Sequence changes in a minibinder against an MTTase N-terminal domain

The target is the MTTase N-terminal domain of tRNA-2-methylthio-N(6)-dimethylallyladenosine synthase from Prochlorococcus marinus. The site spans several helices, a short strand and the loop leading into it, and mixes charged side chains with nonpolar patches.

Target sequence: GSYWITTFGCQMNKADSERMSGILEYMGYYPAEEELKADLVLYNTCTIRDSAEQKVYSYLGRQAIRKRSLPNLKIVVAGCLAQQEGESLLRRVPEIDLLMGPQHCNRLESLLNQVDS

Starting sequence of the 94-residue binder: HPVRAVSEEERARLYRERRRRRRELRRLLRSRRGRRELARRTARIVRNSELEDAEDLYYYVLVELGGGSLPEDREVIEGLRDIIYNVIYIILNN

Structure prediction before any mutation:
Amino acid sequence: GSYWITTFGCQMNKADSERMSGILEYMGYYPAEEELKADLVLYNTCTIRDSAEQKVYSYLGRQAIRKRSLPNLKIVVAGCLAQQEGESLLRRVPEIDLLMGPQHCNRLESLLNQVDS
Amino acid sequence: HPVRAVSEEERARLYRERRRRRRELRRLLRSRRGRRELARRTARIVRNSELEDAEDLYYYVLVELGGGSLPEDREVIEGLRDIIYNVIYIILNN
Repeated sequence: GSYWITTFGCQMNKADSERMSGILEYMGYYPAEEELKADLVLYNTCTIRDSAEQKVYSYLGRQAIRKRSLPNLKIVVAGCLAQQEGESLLRRVPEIDLLMGPQHCNRLESLLNQVDS
Repeated sequence: HPVRAVSEEERARLYRERRRRRRELRRLLRSRRGRRELARRTARIVRNSELEDAEDLYYYVLVELGGGSLPEDREVIEGLRDIIYNVIYIILNN
């Protein structure tokens, strides 16, 4: 299916996002034309500012609603917010399929395979 | 270093934990007093937010109230939408 990665924050997150794009494309995913047409959305997060965190939650809310009509939509949250919030993030947005702290990009394929099984 | 694929069992638990909040939201929407309470909660969230775009605020409020995390319930979403956007526009046009 198609994918869309939204990257928040620093240069390190940009490099991780490029790596994750490569992994997804190796798995057979391709870049989506638009975020709201993607079969997988990934938010690579950083907690630099409260407004950035609030924006991540806003985007997740929109995807959670979209997933109700598209149950195969995959929602992935990576980076610092995933690490810092953990269970609290899942309680707010149960529609999330995968949480990945920073420096675990190489786990993306195996973890997505767990979600599909 | 959390790395988690969310299992079907965990997702079912999270939805059960949310069910009570979902019922409360539906109950509040049925009365004028309840709708005023939802407006007050929305106002608190918006005033404590750094977001400036109405659409961003709408989805953020929806997540904070717990409405956006539930299975399809058009009546709740539509009822909350009207209350939330009204509050957002009052605050932004303040």

All structures and outcomes here are computed, and none has been confirmed by experiment. Each candidate is built on and compared with the reference, the best design so far. Residues belong to the binder unless marked as the target's.

Candidate 1 carries Leu14→Phe and Glu55→Arg. Leu14, in the first helix, rests against target Leu90, Arg91 and Pro94, while Glu55, in the third, forms a salt bridge with target Arg62. Benchmarked against the reference, the candidate ranks lower for predicted binding and is dropped. Phe14 keeps the same neighbours and adds target Glu87, but Arg55 places a positive charge beside target Arg62. Trading attraction for repulsion is the likelier cause, though neither swap is tested alone.

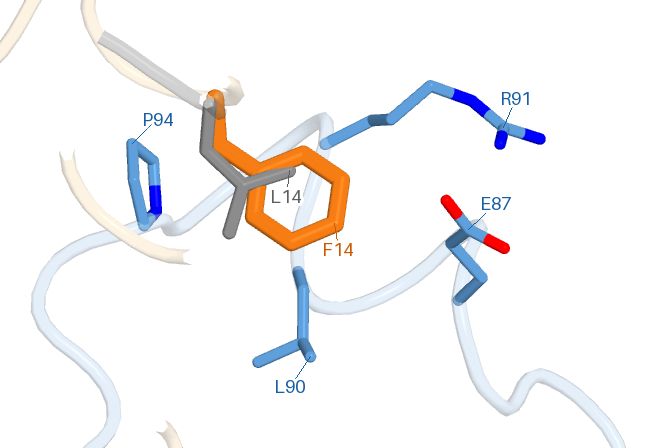
Leu14→Phe beside target Glu87, Leu90, Arg91 and Pro94, with the old side chain gray, the new one orange and target residues blue. The close-ups each come from a single predicted structure, whose polar contacts are dashed; the text follows the consensus of the predictions, so the two can differ.

Candidate 2 combines Arg13→Ile in the first helix with Glu64→Val in the third. The original residues form salt bridges with target Glu87 and Arg92, respectively. Against the reference, it roughly ties on predicted affinity and is not kept. Ile13 has no lasting contact, and Val64 leans on target Arg92. Both bridges seem dispensable, perhaps because water competes well for these charges.

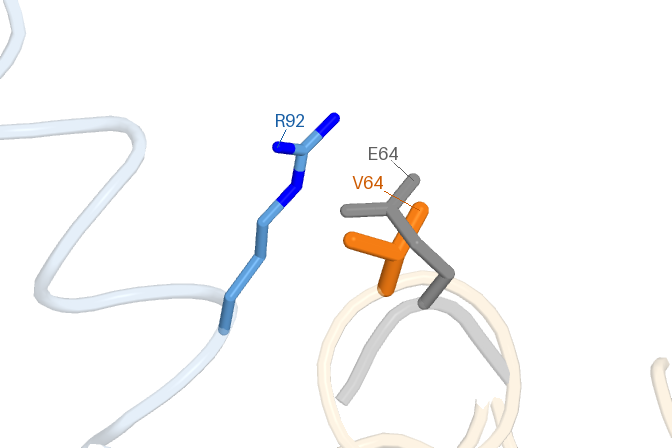
Glu64→Val beside target Arg92.

Candidate 3 introduces Arg4→Val and Arg11→Tyr. Arg4, on the binder's strand, pairs with target Glu87 and shares a backbone hydrogen bond with target Leu99. Arg11, in the first helix, bridges to target Asp97 and hydrogen-bonds to the backbone of target Pro94, Glu95 and Ile96. With these swaps applied, binding is predicted to fall sharply. The binder cannot be placed reliably, so new contacts are unknown, but losing the Arg11 network is a plausible cause.

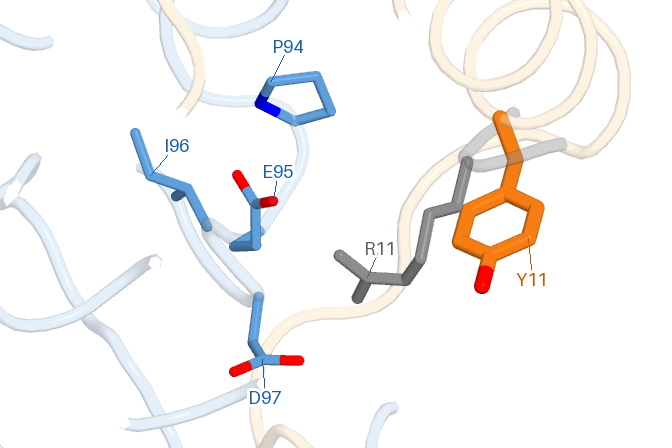
Arg11→Tyr, laid onto the earlier design's pose, with target Pro94, Glu95, Ile96 and Asp97.

Candidate 4 carries Leu14→Lys, Arg18→Glu, Ser49→Glu and Glu55→Gln. Leu14 and Arg18 meet target Pro94 from the first helix, loop residue Ser49 hydrogen-bonds to target Gln54, and Glu55 pairs with target Arg62. Compared with the reference, it ranks far lower for predicted binding. No trustworthy bound arrangement emerges. Putting a charge into the largely nonpolar seat of Leu14 may contribute, as may the other charge changes.

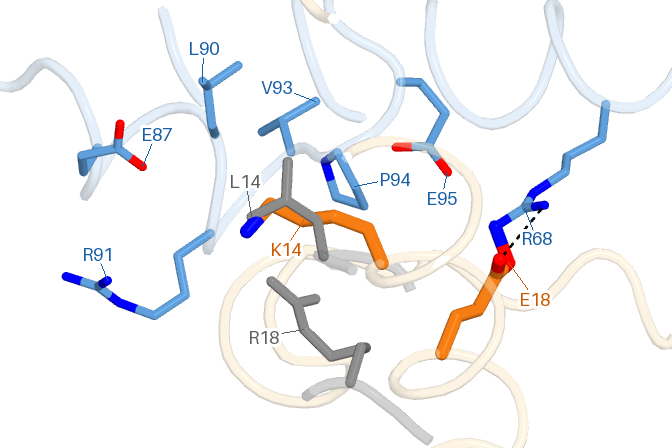
Leu14→Lys and Arg18→Glu among target residues including Leu90, Arg91, Pro94 and Glu95.

Candidate 5 combines Ala5→Ser, Arg11→Lys, Asn48→His and Tyr60→Lys. Ala5, on the strand, grazes a patch including target Gln114 and Val115, and Arg11 holds the target loop at Asp97. Asn48, in the second helix, brushes target Gln54, while Tyr60, in the third, lies against target Gln54 and Tyr57. Against the reference, it loses heavily on modelled affinity. None of the new residues makes more than a glancing contact, and Val6 loses its backbone bond to target Asp97. Lysine keeps the charge at position 11 but probably cannot reproduce arginine's spread of hydrogen bonds; removing the Tyr60 ring may also matter.

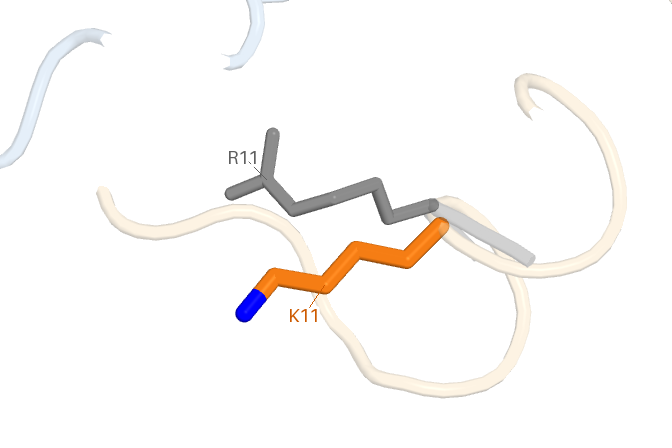
Arg11→Lys, with the old binder laid onto the new pose and no target residue near enough to draw.

Candidate 6 introduces Arg11→Glu, Glu50→Leu, Glu55→Asp and Tyr59→Phe. Arg11 and Glu55 pair with target Asp97 and Arg62, respectively. Loop residue Glu50 adjoins target Asp50 and Ser51, and Tyr59, in the third helix, covers target Ser58, Arg62 and Ile65. With these swaps, expected binding is greatly reduced. Phe59 and Leu50 largely preserve the packing, but Glu11 disengages, the shorter Asp55 scarcely reaches target Arg62, and Arg4 loses its backbone bond to target Leu99. An acid at position 11 is probably repelled by target Asp97.

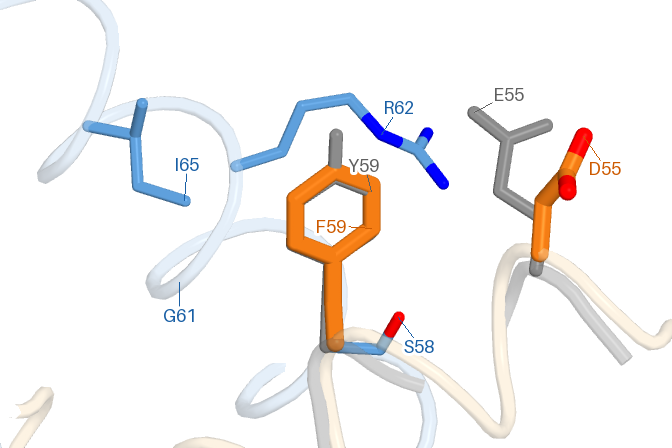
Tyr59→Phe and Glu55→Asp beside target Ser58, Gly61, Arg62 and Ile65.

Candidate 7 carries Val3→Trp, Arg18→Trp, Gly68→Tyr and Ser69→Tyr. Val3, on the strand, contacts target His104, Arg107 and Leu111, and Arg18 meets target Pro94. Loop residues Gly68 and Ser69 together skim target Ile65, Arg68 and Glu95. Benchmarked against the reference, it ranks about equally for predicted binding and is set aside. Trp3 reaches target Met100 and Gly101, Trp18 bonds to the backbone of target Arg91, and both tyrosines bond through their backbones to target Arg68. Pro2 leaves target Gln83. The contacts do not clearly explain why the added bulk brings no gain.

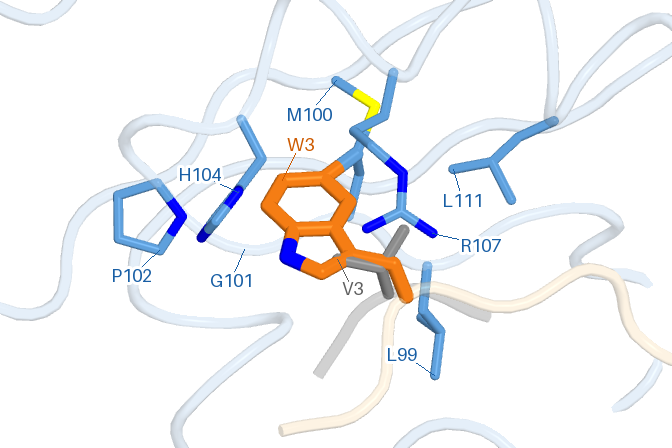
Val3→Trp among target residues including Met100, Gly101, His104, Arg107 and Leu111.

Candidate 8 alters the strand with Arg4→Gln and Ala5→Val. Arg4 bridges to target Glu87, whereas Ala5 has only faint contacts. Against the reference, it is about level on computed affinity, so the starting design stays. Gln4 gives up the bridge but keeps the backbone bond to target Leu99, and Val5 settles against target Gln114 and Val115. The swaps may each be neutral or may offset one another.

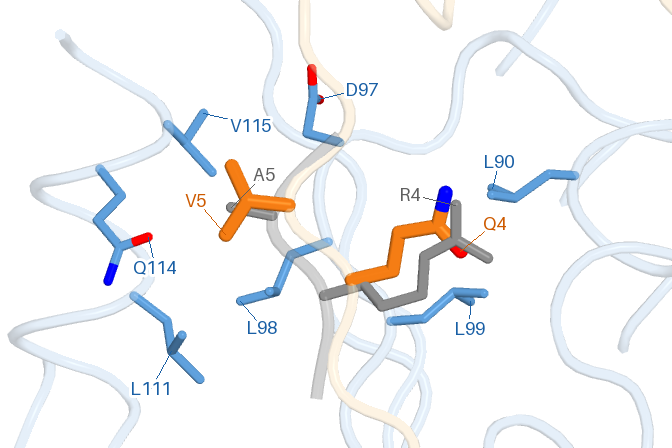
Arg4→Gln and Ala5→Val with target residues including Leu90, Leu99, Gln114 and Val115.

Candidate 9 pairs Arg11→Glu with Glu50→Ile. Arg11 grips the target loop, and Glu50 sits near the like charge of target Asp50. With both applied, binding is predicted to be much weaker. Ile50 nestles against target Asp50 and Ser51, but Glu11 finds no stable partner and Val6 parts from target Asp97. Any relief of repulsion at position 50 appears outweighed by the charge reversal at 11.

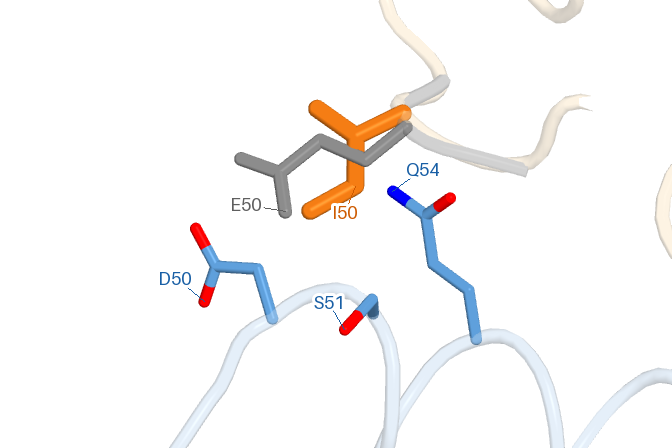
Glu50→Ile beside target Asp50, Ser51 and Gln54.

Candidate 10 introduces Arg11→Phe and Ser49→Asn, replacing residues that hydrogen-bond to the target loop and to target Gln54, respectively. Compared with the reference, it ranks far lower for modelled binding. Its placement is too uncertain to read contacts from. Phenylalanine offers neither a charge nor side-chain hydrogen bonds, which again suggests that the target loop needs what arginine supplies.

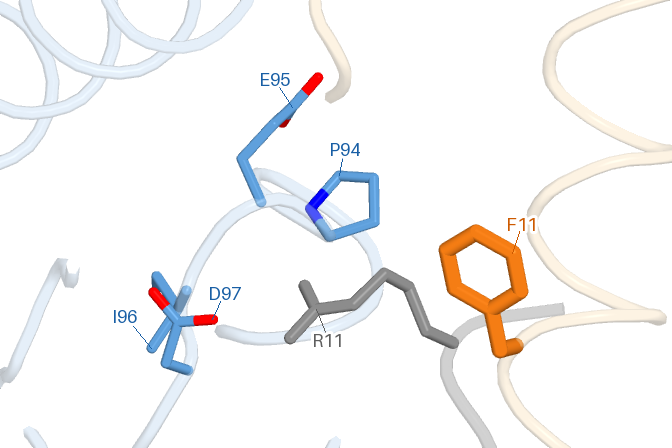
Arg11→Phe with target Pro94, Glu95, Ile96 and Asp97.

Candidate 11 combines Ala5→Val with Glu64→Met. Ala5 hardly reaches the target, and Glu64 pairs with target Arg92. Against the reference, it wins on predicted affinity and becomes the new reference, carrying both swaps forward. Val5 contacts target Gln114 and Val115, while Met64 lies along target Arg92 and adds a backbone hydrogen bond to it. Elsewhere, Tyr60 gains target Ser58 and Asp56 loses its bridge to target Lys55. Better nonpolar packing is a reasonable explanation, but Val5 also appeared in a tie, and neither swap can be credited alone.

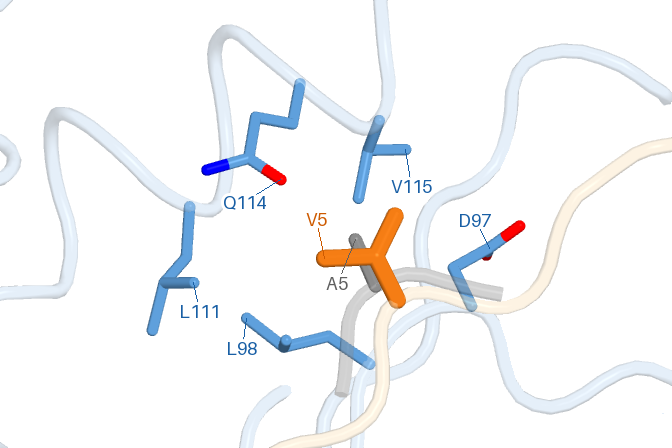
Ala5→Val beside target Asp97, Leu98, Leu111, Gln114 and Val115.

Candidate 12 carries Arg4→Trp and Pro71→Gln. In the new reference, Arg4 contacts target Glu87, Leu90 and Leu99, and loop residue Pro71 touches target Arg68. With these swaps, expected binding is roughly maintained, and neither is adopted. Trp4 covers target Gly86, Leu90 and Leu99 with its backbone bond intact, and Gln71 meets target Arg68 and Glu95. Position 4 apparently does not require a charge.

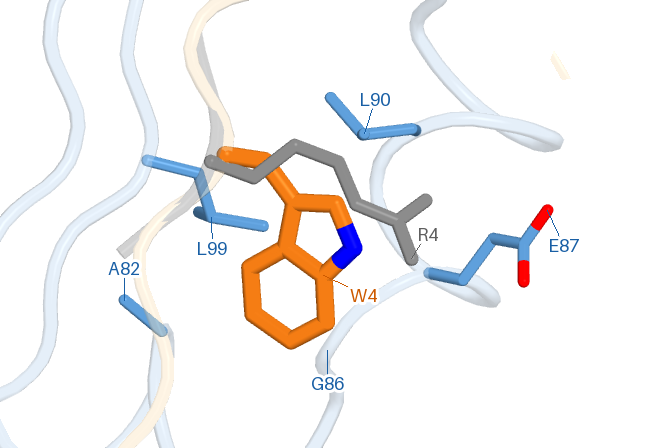
Arg4→Trp beside target Ala82, Gly86, Glu87, Leu90 and Leu99.

Candidate 13 introduces Pro2→Ala, Arg18→Ile, Leu62→Val and Leu70→Phe. Pro2, just before the strand, touches target Gln83, and Arg18 contacts target Arg92 and Pro94. Leu62, in the third helix, meets target Ile65, and the loop backbone at Leu70 bonds to target Arg68. Benchmarked against the reference, it ranks about the same for predicted binding and is not retained. Ala2 keeps a backbone bond to target Gly101 and Ile18 stays on target Pro94, while Val62 and Phe70 only brush target Ile65. The lost contacts seem peripheral.

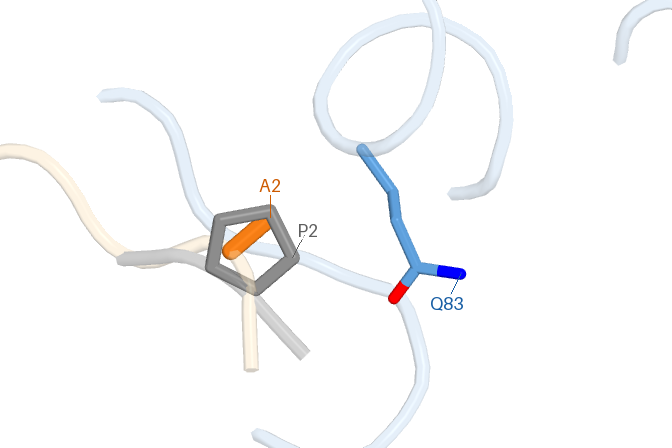
Pro2→Ala beside target Gln83.

Candidate 14 combines His1→Phe, Glu10→Met, Leu70→Tyr and Arg74→Asp. Terminal His1 has no regular partner, and Glu10, in the first helix, grazes target Leu90. Leu70 bonds to target Arg68, which Arg74 skims from the fourth helix. Against the reference, it essentially ties on computed affinity and is left behind. Phe1 reaches target Gly86 and Leu99, Asp74 bridges to target Arg68, and the other two behave as before. The added contacts may be too exposed to count for much.

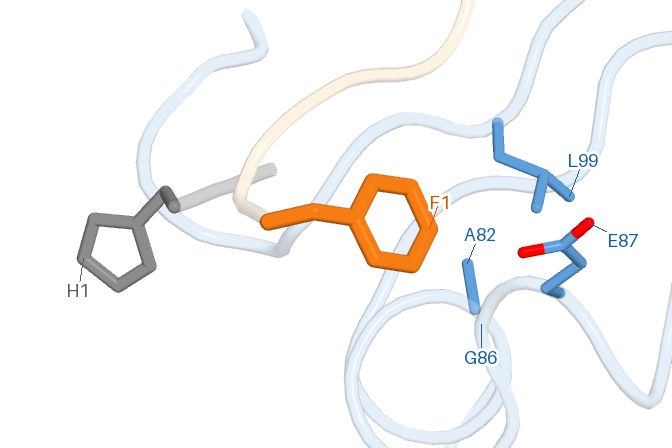
His1→Phe, with the old binder laid onto the new pose, near target Ala82, Gly86, Glu87 and Leu99.

Candidate 15 pairs Arg11→Tyr with Tyr59→Asn. Arg11 bonds to target Pro94, Ile96 and Asp97, and Tyr59 spans target Ser58, Arg62 and Ile65. With both applied, predicted binding drops steeply. Tyr11 merely rests on target Pro94, which Tyr15 no longer contacts, and the smaller Asn59 misses target Ile65. Both the polar anchor and the helix packing probably suffer.

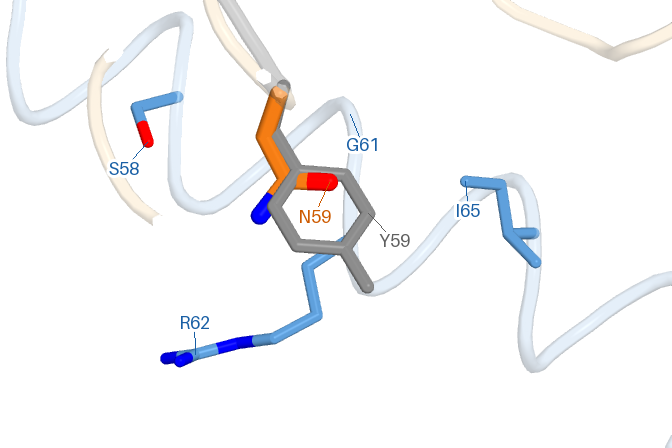
Tyr59→Asn beside target Ser58, Gly61, Arg62 and Ile65.

Candidate 16 carries Arg18→Glu and Tyr59→Glu. Arg18 touches target Pro94 and bonds to the backbone of target Arg92, while Tyr59 lies across target Ser58, Arg62 and Ile65. Compared with the reference, it ranks far lower for predicted binding. Glu18 loses that bond and sits near acidic target Glu95; Glu59 gains a bridge to target Arg62 but loses target Ile65. The new bridge seemingly cannot repay the repulsion, the lost ring, or both.

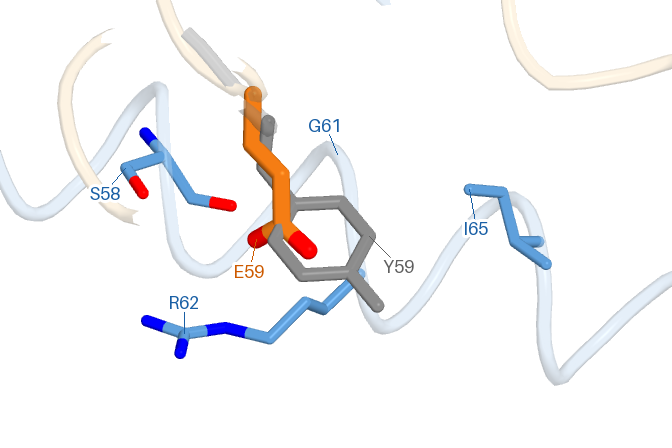
Tyr59→Glu beside target Ser58, Gly61, Arg62 and Ile65.

Candidate 17 introduces Arg4→Val and Val63→Leu. Arg4 pairs with target Glu87, and Val63, in the third helix, fits among target Tyr57, Arg92 and Val93. Against the reference, it loses on modelled affinity. Val4 lacks the bridge but keeps its other contacts. Leu63 exchanges target Arg92 for Gly61, and Tyr60 leaves target Ser58. Since other uncharged residues are tolerated at position 4, crowding at 63 is plausible, although a cost from Val4 cannot be excluded.

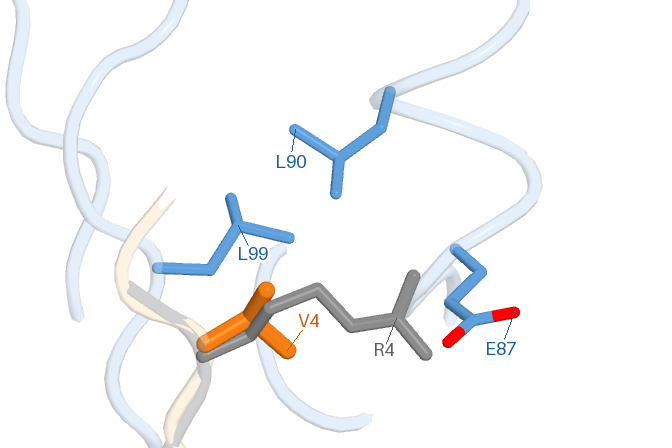
Arg4→Val beside target Glu87, Leu90 and Leu99.

Candidate 18 combines Arg4→Gln, Glu10→Arg, Arg21→Leu and Asp56→Glu. Arg4 bridges to target Glu87, Glu10 grazes target Leu90, and Arg21, in the first helix, has no settled contact. Asp56, in the third, bonds through its backbone to target Ser58. With these swaps applied, binding is predicted to be enhanced, and all four are kept. Arg10 takes over the bridge to target Glu87, Gln4 stays on target Leu99, and Leu21 remains unengaged. Glu56 now lies against target Lys55 and target Tyr59, hydrogen-bonding to the latter. The relocated bridge and glutamate's longer reach may both help, but their shares are unresolved.

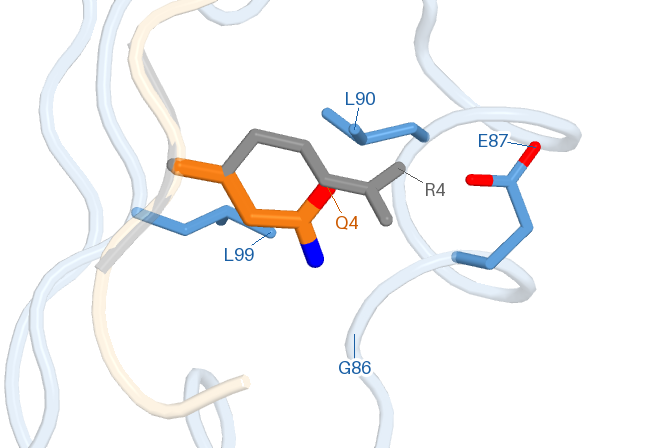
Arg4→Gln beside target Gly86, Glu87, Leu90 and Leu99.

Candidate 18 is the best design overall, with a confidently modelled interface and better predicted binding than the start. It carries Arg4→Gln, Ala5→Val, Glu10→Arg, Arg21→Leu, Asp56→Glu and Glu64→Met.

Final sequence: HPVQVVSEERRARLYRERRRLRRELRRLLRSRRGRRELARRTARIVRNSELEDAEELYYYVLVMLGGGSLPEDREVIEGLRDIIYNVIYIILNN

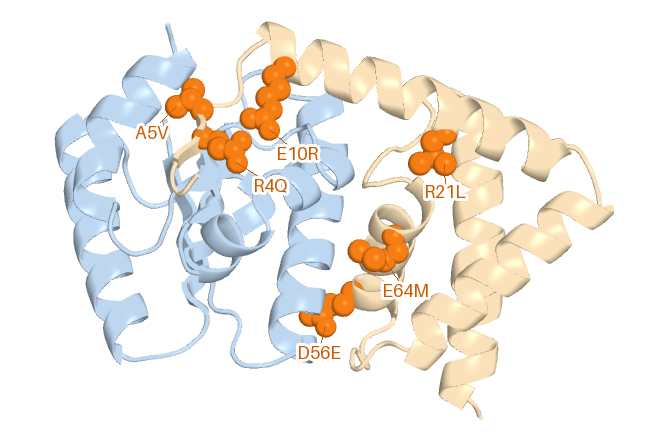
The final complex, with the target pale blue, the binder pale orange and side chains that differ from the start as orange spheres.

Above all, the predictions favor arginine at position 11, where it engages target Asp97 and the adjoining loop backbone. Every candidate replacing it, even with lysine, fares far worse, although each carries other swaps too. Around that anchor, the favored designs keep backbone bonds from positions 2, 4 and 6 to target Gly101, Leu99 and Asp97, with Leu14 and Tyr15 against target Pro94. On the third helix, they keep Glu55 opposite target Arg62, aromatic rings at 59 and 60, and a compact valine at 63.

Predicted gains come in groups: nonpolar Val5 with Met64, and a set that includes a positive charge at 10, facing target Glu87, and a longer acid at 56. The predictions argue against a positive charge at 55, an acid at 18, lysine at 14 or 60, small or acidic replacements at 59 and a larger residue at 63, each inferred from combined swaps. Extra aromatic bulk at the amino terminus or in the loop after the third helix adds contacts without a clear predicted benefit.